The target is the VapC9 PIN-like domain-containing protein from Nitrososphaerota, and the binder is a small designed helical protein.

Target sequence: MKVLFDASFLMLSAELGKDLISLAEDAIGEKIEPYILCDSIEELKAISKHRGKRASLAKVALKLAEKMTLIKLDLEEALEVDEKLLRASRMHGLILATIDSKLMKKARETGIPVLSVGRGLKIRLEGIIP

Starting binder sequence: SDEERRRERMLRLADLLLDAFIDYMINNGIQDWGPYLEEFLDRLENAESLEEQIEAFAELLSAVGGSDEEFERIIEEIRRQQ

A model of the two together, with the target as the first chain:
Amino acid sequence: MKVLFDASFLMLSAELGKDLISLAEDAIGEKIEPYILCDSIEELKAISKHRGKRASLAKVALKLAEKMTLIKLDLEEALEVDEKLLRASRMHGLILATIDSKLMKKARETGIPVLSVGRGLKIRLEGIIP
Amino acid sequence: SDEERRRERMLRLADLLLDAFIDYMINNGIQDWGPYLEEFLDRLENAESLEEQIEAFAELLSAVGGSDEEFERIIEEIRRQQ
């Protein structure tokens, strides 16, 4: 099962101190092949350069991302990272893993399957799985 | 100033020790690493010397199962980077 993770999902894993990818594998009963955009790596790097707990959590998120397959989406310059995530998911047949409610809504509206984490660490998988 | 240089050295060492601690926990599959990370961040923030920072690292690395040999290897690697 191929899954594209955004920065928000990895930051949540860091904040909780838990490997959410492994939790998702257990809940779904399938192995996850994890992907991440280069743009999401850059978002995490920008956070990690500050001081404080959030920057330290971004360092954890970057470490979790080291085992993922990088996607570089070289599109026209006007696109935000959220739009790149949607495009990459569609282009590569990926499930989009995010906790950002606005991004989840956009993915649902465009037929991109979504992996999310709800209350009590409940793993949710929505849409038609490729 | 001498105080500013010391503060800069402490900030740099804290970053290197934090990176090493995170690397150890994730690479060794430590479960529920959150409380260890929170305690280490508190210890680093409250440390008043490089020696206190290194002591905090030694204690937290031991708490997650790191050996004295692993501690010494990591510290030597950090010293080589400086």

Every structure and every outcome below is a computed prediction; none comes from a binding experiment.

## Trial 1: L11W

The first replacement is in helix 1 of the binder, where L11 makes only light contact with the target's R51. Tryptophan keeps the position nonpolar but adds a large aromatic ring.

In the L11W variant, recognition of the target is predicted to be about intact. The starting design remains the best design so far, and L11 stays. W11 now rests more fully against the target's R51, so the added contact is real in the model but seems to bring little. Perhaps extra surface on this one arginine is worth little here.

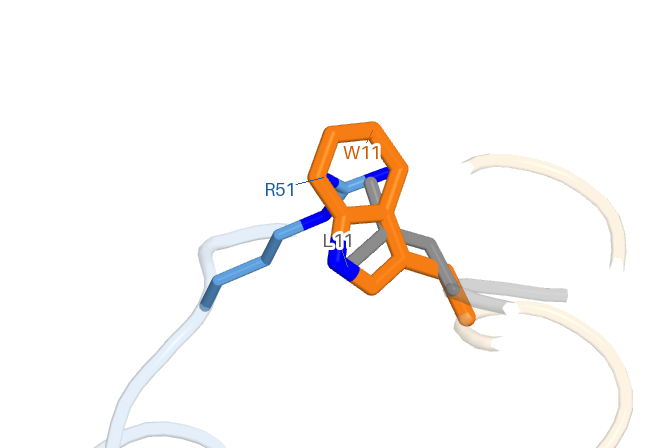
Close-up of L11W beside the target's R51, with the old side chain in gray, the new one in orange and the target in blue. These views use one predicted model apiece and draw its polar contacts as dashes; some don't hold up in repeat predictions, and the text doesn't count them.

## Trial 2: I30M

I30 lies in the loop that joins helices 1 and 2 of the binder, and it has no steady contact with the target. Methionine is also nonpolar, but longer and unbranched.

For I30M, the model expects binding to rise. The replacement is carried forward. M30 itself only grazes the target's D19, while its neighbor Q31 gains a backbone-to-backbone hydrogen bond with that same D19. The gain may therefore owe more to how the loop settles than to the methionine side chain itself.

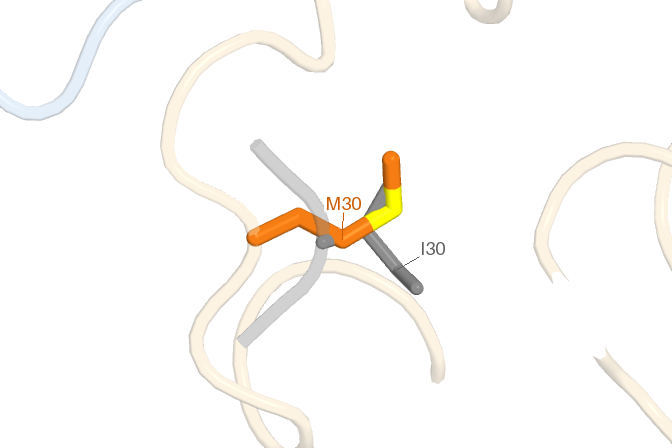
Close-up of I30M, where no target residue is close enough to be drawn.

## Trial 3: D15Q, L18Y and N27Q

Three helix 1 residues change together. D15 forms a salt bridge with the target's K59, L18 lightly touches S56, and N27 lies loosely near K63 and K67. The replacements remove a charge, add a polar aromatic ring and lengthen an amide side chain.

Mutant: D15Q, L18Y, N27Q; predicted classification: affinity-reducing. None of the three is kept. Q15 and Y18 have no steady contact, and Q27 shifts to a light touch on the target's E66. Elsewhere, binder residues D19, E38 and L41 lose their contacts with K59, K53 and S56, although Q31 gains contacts with S22 and D26. Glutamine is neutral and cannot replace aspartate's salt bridge with a lysine, which may contribute, but the trio cannot be untangled.

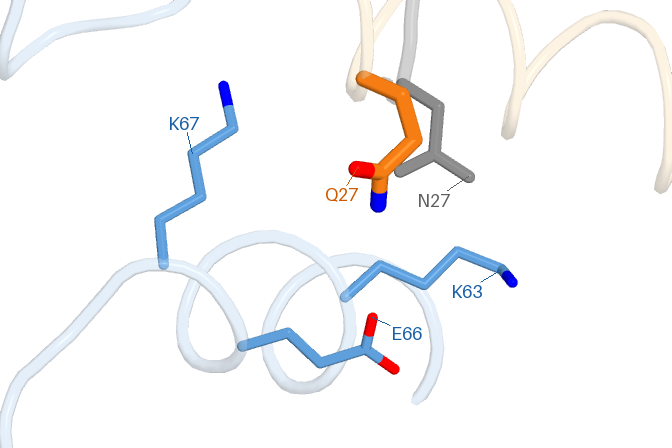
Close-up of N27Q with the target's K63, E66 and K67.

## Trial 4: D19Q

D19, in helix 1, also forms a salt bridge with the target's K59. Glutamine is slightly longer and still polar, but carries no charge.

In silico, D19Q should raise affinity for the target. It joins I30M in the best design so far. Q19 keeps only a light touch on K59, yet binder residue I22 now lies against K59 and N27 forms a hydrogen bond with the target's K63. Since D15 still pairs with K59, the second acid may have been dispensable.

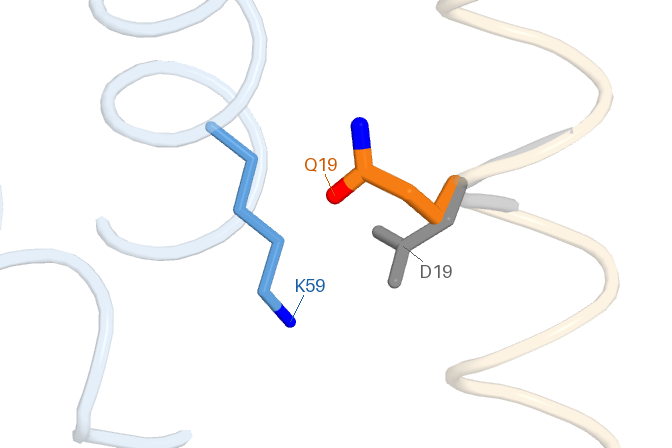
Close-up of D19Q beside the target's K59.

## Trial 5: L11I, L18A and L41K

Two leucines in helix 1 and one in helix 2 change together. L11 brushes the target's R51, L18 lightly touches S56 and K59, and L41 sits firmly against S56. Isoleucine is a close relative of leucine, alanine is much smaller, and lysine brings a positive charge.

In the L11I, L18A, L41K variant, recognition of the target is predicted to be much poorer. All three leucines stay. None of the new residues holds a steady contact. The binder also loses D15's salt bridge with K59 and I22's contacts with K59 and K63, while Q31 gains contacts with D19 and S22. Losing nonpolar surface at L18 and L41 is a plausible cause, though the shares are unknown.

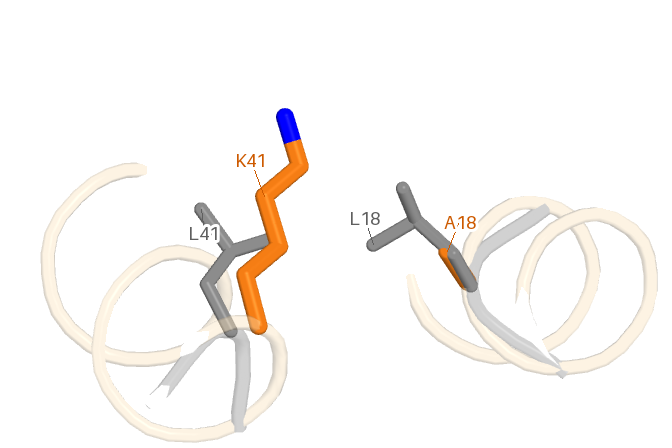
Close-up of L41K and L18A, with the old binder laid onto the new pose and no target residue close enough to be drawn.

## Trial 6: L11Y, D23Y and L41S

L11 and L41 change again, this time with D23 of helix 1. L11 touches R51 lightly and L41 rests against S56, while D23 both lies against the target's K63 and forms a salt bridge with it. Two positions receive tyrosine, and L41 receives the small, polar serine.

For L11Y, D23Y, L41S, the model expects binding to fall sharply. The best design so far is unchanged. The prediction no longer settles on a trustworthy arrangement of the two proteins, so the new contacts cannot be read. Tyrosine lacks the negative charge that D23 offers K63, which may matter, but the three replacements are not separable.

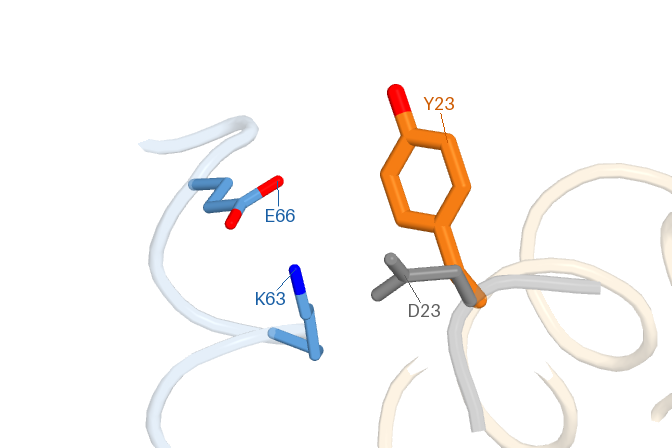
Close-up of D23Y with the target's K63 and E66.

## Trial 7: E38I

E38 is in helix 2, where its acidic side chain makes light contact with the target's K53. Isoleucine replaces that charge with a branched nonpolar group.

Mutant: E38I; predicted classification: strongly affinity-reducing. E38 is retained. I38 finds no steady partner on the target, and at a distance I22 loses its contact with K59. A likely reason is that an uncharged side chain has little to offer a lysine, whereas glutamate can attract it even when the contact is loose.

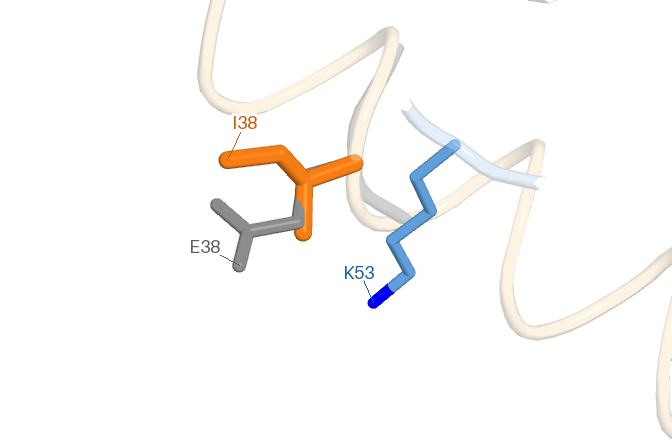
Close-up of E38I beside the target's K53.

## Trial 8: N27A

N27 sits near the end of helix 1 and forms a hydrogen bond with the target's K63. Alanine cuts the side chain back to a methyl group.

In silico, N27A should greatly lower affinity for the target. N27 stays in place. A27 has no steady contact. A methyl group cannot form a hydrogen bond, so losing the polar link to K63 is the simplest explanation for a replacement tested alone.

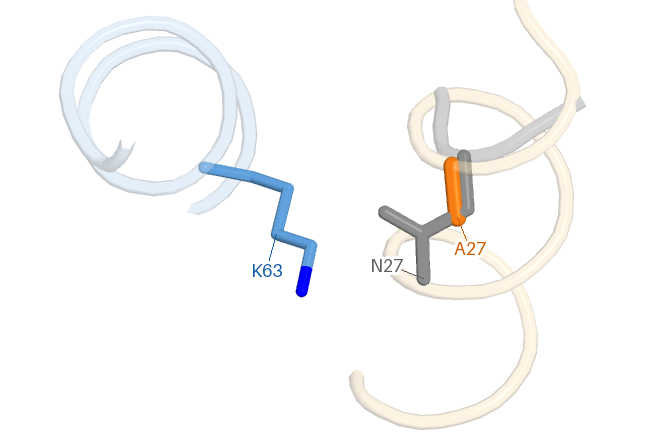
Close-up of N27A beside the target's K63.

## Trial 9: L41H

L41 in helix 2 now changes by itself. The leucine lies against the target's S56, and histidine exchanges it for a more polar ring.

In the L41H variant, recognition of the target is predicted to be much poorer. Leucine is kept. H41 turns to the target's G52 and K53 and gives up S56. Contacts are also lost elsewhere: D15 drops its salt bridge with K59, and Q31 drops its hydrogen bonds with D19. The position may favor a nonpolar side chain over a polar one.

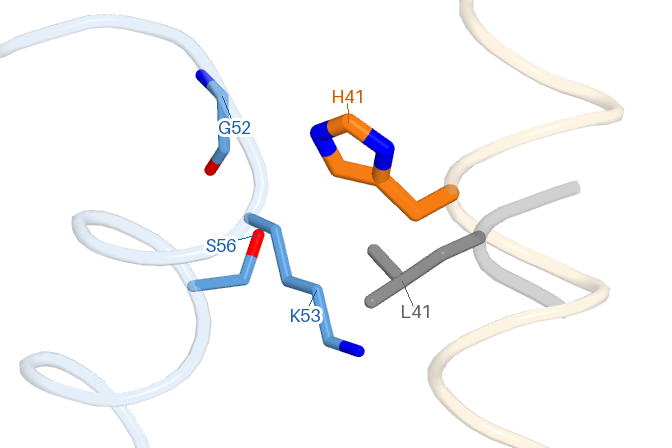
Close-up of L41H with the target's G52, K53 and S56.

## Trial 10: N27E and L41F

Two positions already seen change as a pair. N27 forms a hydrogen bond with the target's K63, and L41 lies against S56. Glutamate adds a negative charge facing a lysine, and phenylalanine keeps position 41 nonpolar but makes it bulkier.

For N27E, L41F, the model expects binding to fall sharply. Neither is adopted. The local contacts nevertheless look rich: E27 forms a salt bridge with K63, and F41 covers both K53 and S56. Elsewhere, I22 loses K59, and the Q31 side chain loses its hydrogen bond to the backbone of D19. Those modest losses do not clearly explain so large a drop.

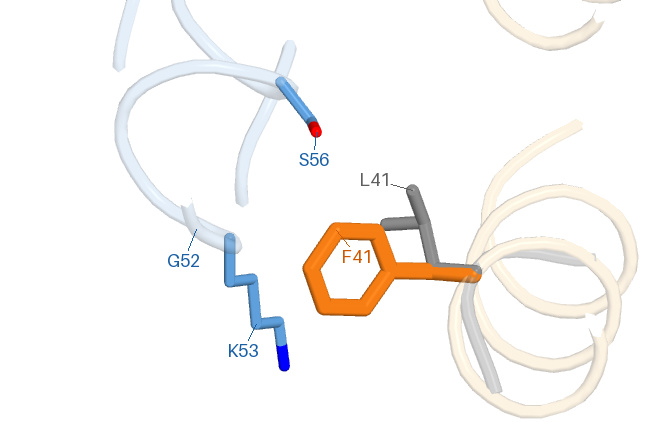
Close-up of L41F with the target's G52, K53 and S56.

## Trial 11: Q31R and W33F

Q31 is in the loop, where both its backbone and its side chain hydrogen-bond to the backbone of the target's D19. W33, at the start of helix 2, lies against G17, K18 and V60 and shares a backbone-to-backbone hydrogen bond with G17. Arginine adds a positive charge, while phenylalanine is a smaller aromatic residue than tryptophan.

Mutant: Q31R, W33F; predicted classification: affinity-enhancing. Both enter the best design so far. R31 keeps the backbone link to D19, lies against D19 and S22, and forms a salt bridge with the target's D26. F33 preserves the contacts of W33. The new pairing of opposite charges is a reasonable explanation, but the two replacements are never tested apart.

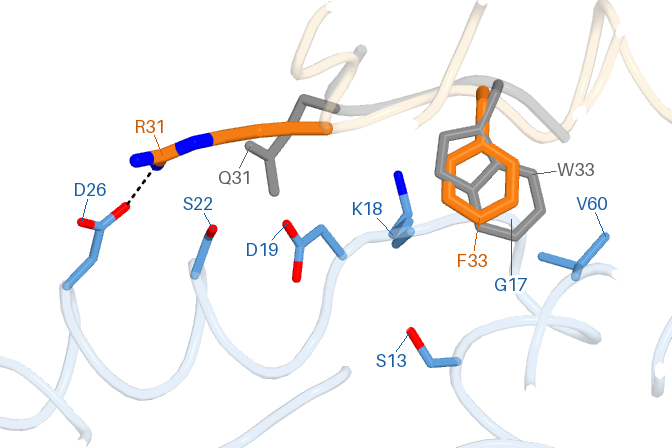
Close-up of W33F and Q31R with the target's S13, G17, K18, D19, S22, D26 and V60.

## Trial 12: D15E, D32G and F33V

D15 pairs with the target's K59 and D32, in the loop, pairs with K18. F33 covers G17, K18 and V60 and keeps its backbone link to G17. Glutamate preserves the acid at position 15, glycine removes the side chain at 32, and valine removes the aromatic ring at 33.

In silico, D15E, D32G, F33V should greatly lower affinity for the target. The trio is dropped. No dependable placement of the binder emerges, so there are no new contacts to interpret. Glycine cannot make a side-chain salt bridge with K18, and valine offers less surface than phenylalanine; either could contribute.

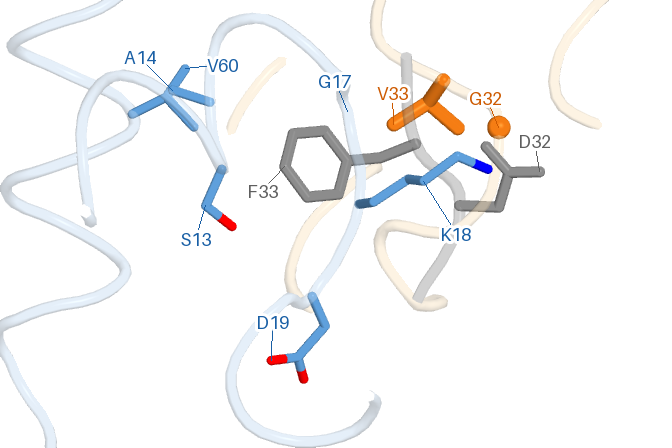
Close-up of F33V and D32G with the target's S13, A14, G17, K18, D19 and V60.

## Trial 13: D15E, E76A and I78V

D15E returns with different companions. D15 still holds its salt bridge with the target's K59, while E76 and I78, both in helix 4, have no steady contact with the target. Alanine removes a charge there, and valine trims a nonpolar side chain slightly.

In the D15E, E76A, I78V variant, recognition of the target is predicted to be better. All three are carried forward. Yet E15 shows no steady contact with K59, and A76 and V78 remain away from the interface. The contacts do not explain the gain, and no single replacement can claim it.

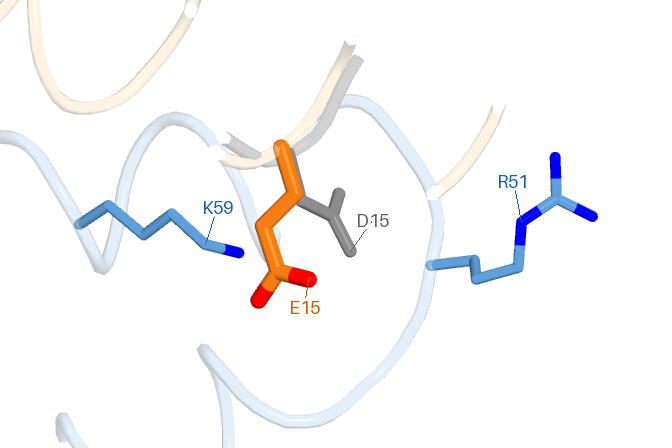
Close-up of D15E with the target's R51 and K59.

## Trial 14: L41K

Lysine returns to position 41, now without companions. L41 in helix 2 still rests against the target's S56.

For L41K, the model expects binding to fall sharply. Leucine remains. K41 has no steady contact, and L18, I22 and N27 lose theirs with S56, K59 and K63. E15 does gain a salt bridge with K59, but D23 now sits close to the target's E66, another negative charge. A charged side chain is probably a poor stand-in for a nonpolar one here.

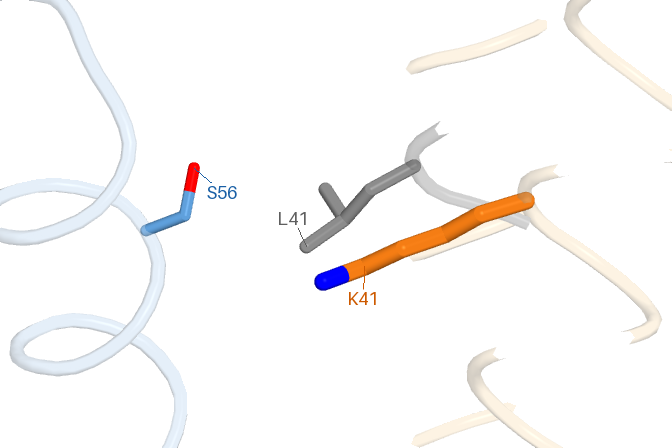
Close-up of L41K beside the target's S56.

## Trial 15: E8A and L37F

E8, in helix 1, has no steady contact with the target. L37, in helix 2, lightly touches the target's L57 and V60. Alanine removes the charge at position 8, and phenylalanine enlarges the nonpolar group at 37.

Mutant: E8A, L37F; predicted classification: roughly affinity-neutral. Neither is carried forward. F37 reaches S56, L57 and V60 more fully, while N27 loses its hydrogen bond with K63. The gain and the loss may offset each other, but the pair does not show this directly.

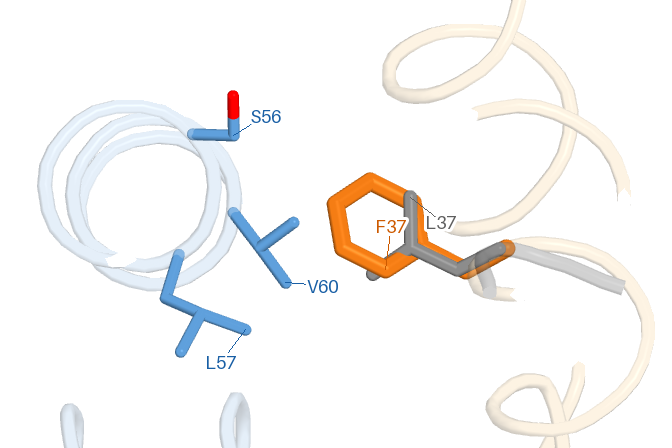
Close-up of L37F with the target's S56, L57 and V60.

## Trial 16: L37F

The helix 2 replacement is now tested alone, starting again from L37's light contacts with the target's L57 and V60.

In silico, L37F should not noticeably alter affinity for the target. L37 is kept. F37 again lies against S56, L57 and V60, this time without the loss at N27. The larger ring fits this nonpolar patch, but leucine may already serve it well enough.

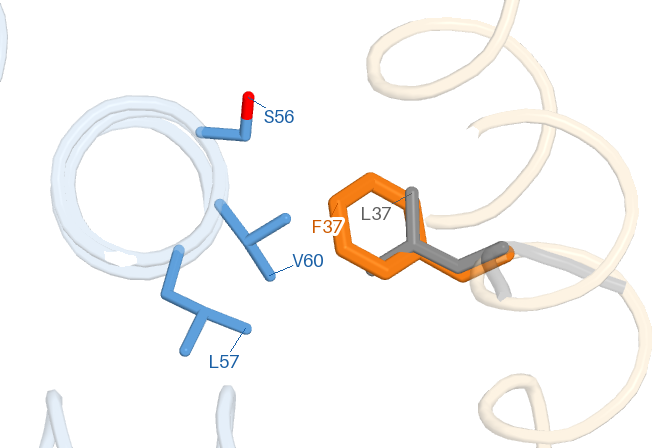
Close-up of L37F, tested alone, with the target's S56, L57 and V60.

## Trial 17: R31F and D32T

Two neighboring loop residues change. R31 forms a salt bridge with the target's D26, lies against S22 and shares a backbone hydrogen bond with D19. D32 forms a salt bridge with K18. Both replacements are uncharged.

In the R31F, D32T variant, recognition of the target is predicted to be much poorer. R31 and D32 stay. F31 keeps the backbone link and lies against D19, S22 and L23, while T32 forms a hydrogen bond with K18. Contact remains, but both salt bridges are gone, which suggests that charge matters in this loop.

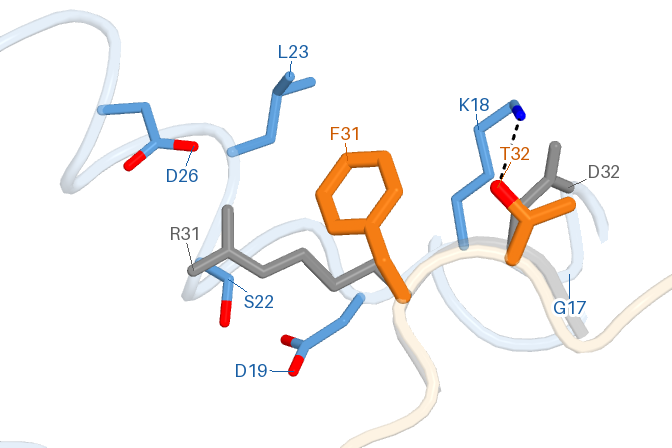
Close-up of R31F and D32T with the target's G17, K18, D19, S22, L23 and D26.

## Trial 18: L60V

L60 is in helix 3 and has no steady contact with the target. Valine is nonpolar too, but slightly smaller.

For L60V, the model expects binding to fall. Leucine is retained. V60 of the binder does not touch the target either, so the interface contacts offer no explanation. The smaller side chain may instead affect the binder's own packing.

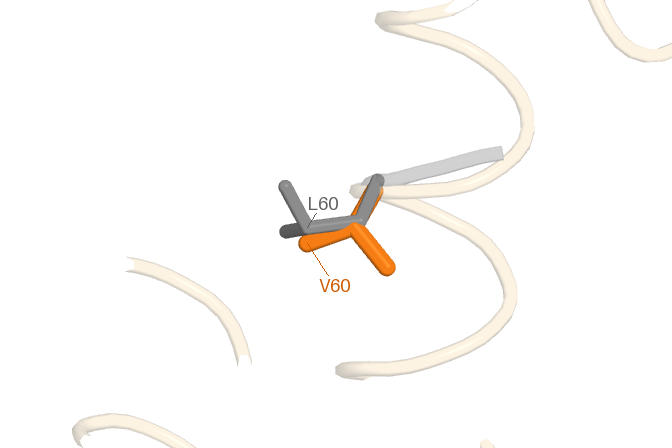
Close-up of L60V, where no target residue is close enough to be drawn.

## Trial 19: Q19H, D23M and R31N

Q19 lightly touches the target's K59, D23 contacts and salt-bridges K63, and R31 reaches S22 and D26 while its backbone bonds to D19. Histidine, methionine and asparagine replace them.

Mutant: Q19H, D23M, R31N; predicted classification: strongly affinity-reducing. All three are rejected. The model gives no reliable placement, so the new contacts stay unknown. Methionine and asparagine cannot supply the charges that D23 and R31 offer K63 and D26, a likely but unseparated cause.

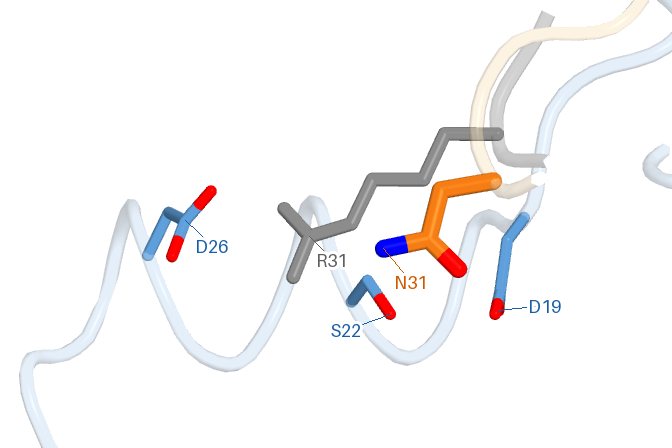
Close-up of R31N with the target's D19, S22 and D26.

## The final design and what this target wants

The overall best is the design from trial 13, predicted to bind far better than the start. It carries D15E, D19Q, I30M, Q31R, W33F, E76A and I78V.

Final binder sequence: SDEERRRERMLRLAELLLQAFIDYMINNGMRDFGPYLEEFLDRLENAESLEEQIEAFAELLSAVGGSDEEFERIIAEVRRQQ

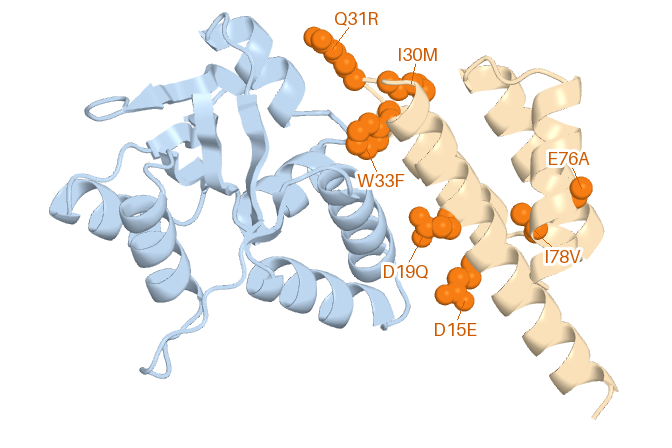
The whole final complex, with the target in pale blue, the binder in pale orange and the side chains that differ from the start as orange spheres.

The target presents lysines K18, K53, K59 and K63, an acidic D26, and less polar ground around L57, V60 and L64. The predictions favor a binder that answers each in kind.

On helix 1, L18, I22 and I26 supply nonpolar contact. D23 faces K63, and its uncharged replacements appear only in failing groups, so keeping the acid is sensible but not proven. N27 is better supported, since alanine alone is predicted to do great harm, although its hydrogen bond can vanish without much effect, as trial 15 shows. K59 does not need every acid near it: D19Q helps by itself.

In the loop, the favored pattern is a positive charge at 31 for D26 and a negative one at 32 for K18, though the evidence comes from combined replacements. At 33, an aromatic residue is the safer choice; valine appears only in a failing trio.

On helix 2, E38 suits K53, and isoleucine does not. L41 has the clearest message: histidine and lysine each fail alone, and phenylalanine and serine fail in company, so leucine should stay. Position 37 tolerates leucine or phenylalanine.

Above all, the predictions advise against putting polar or charged groups at L41 or stripping charge from E38. They also caution that more contact is not always better binding, and that a residue far from the interface, such as L60, can still matter.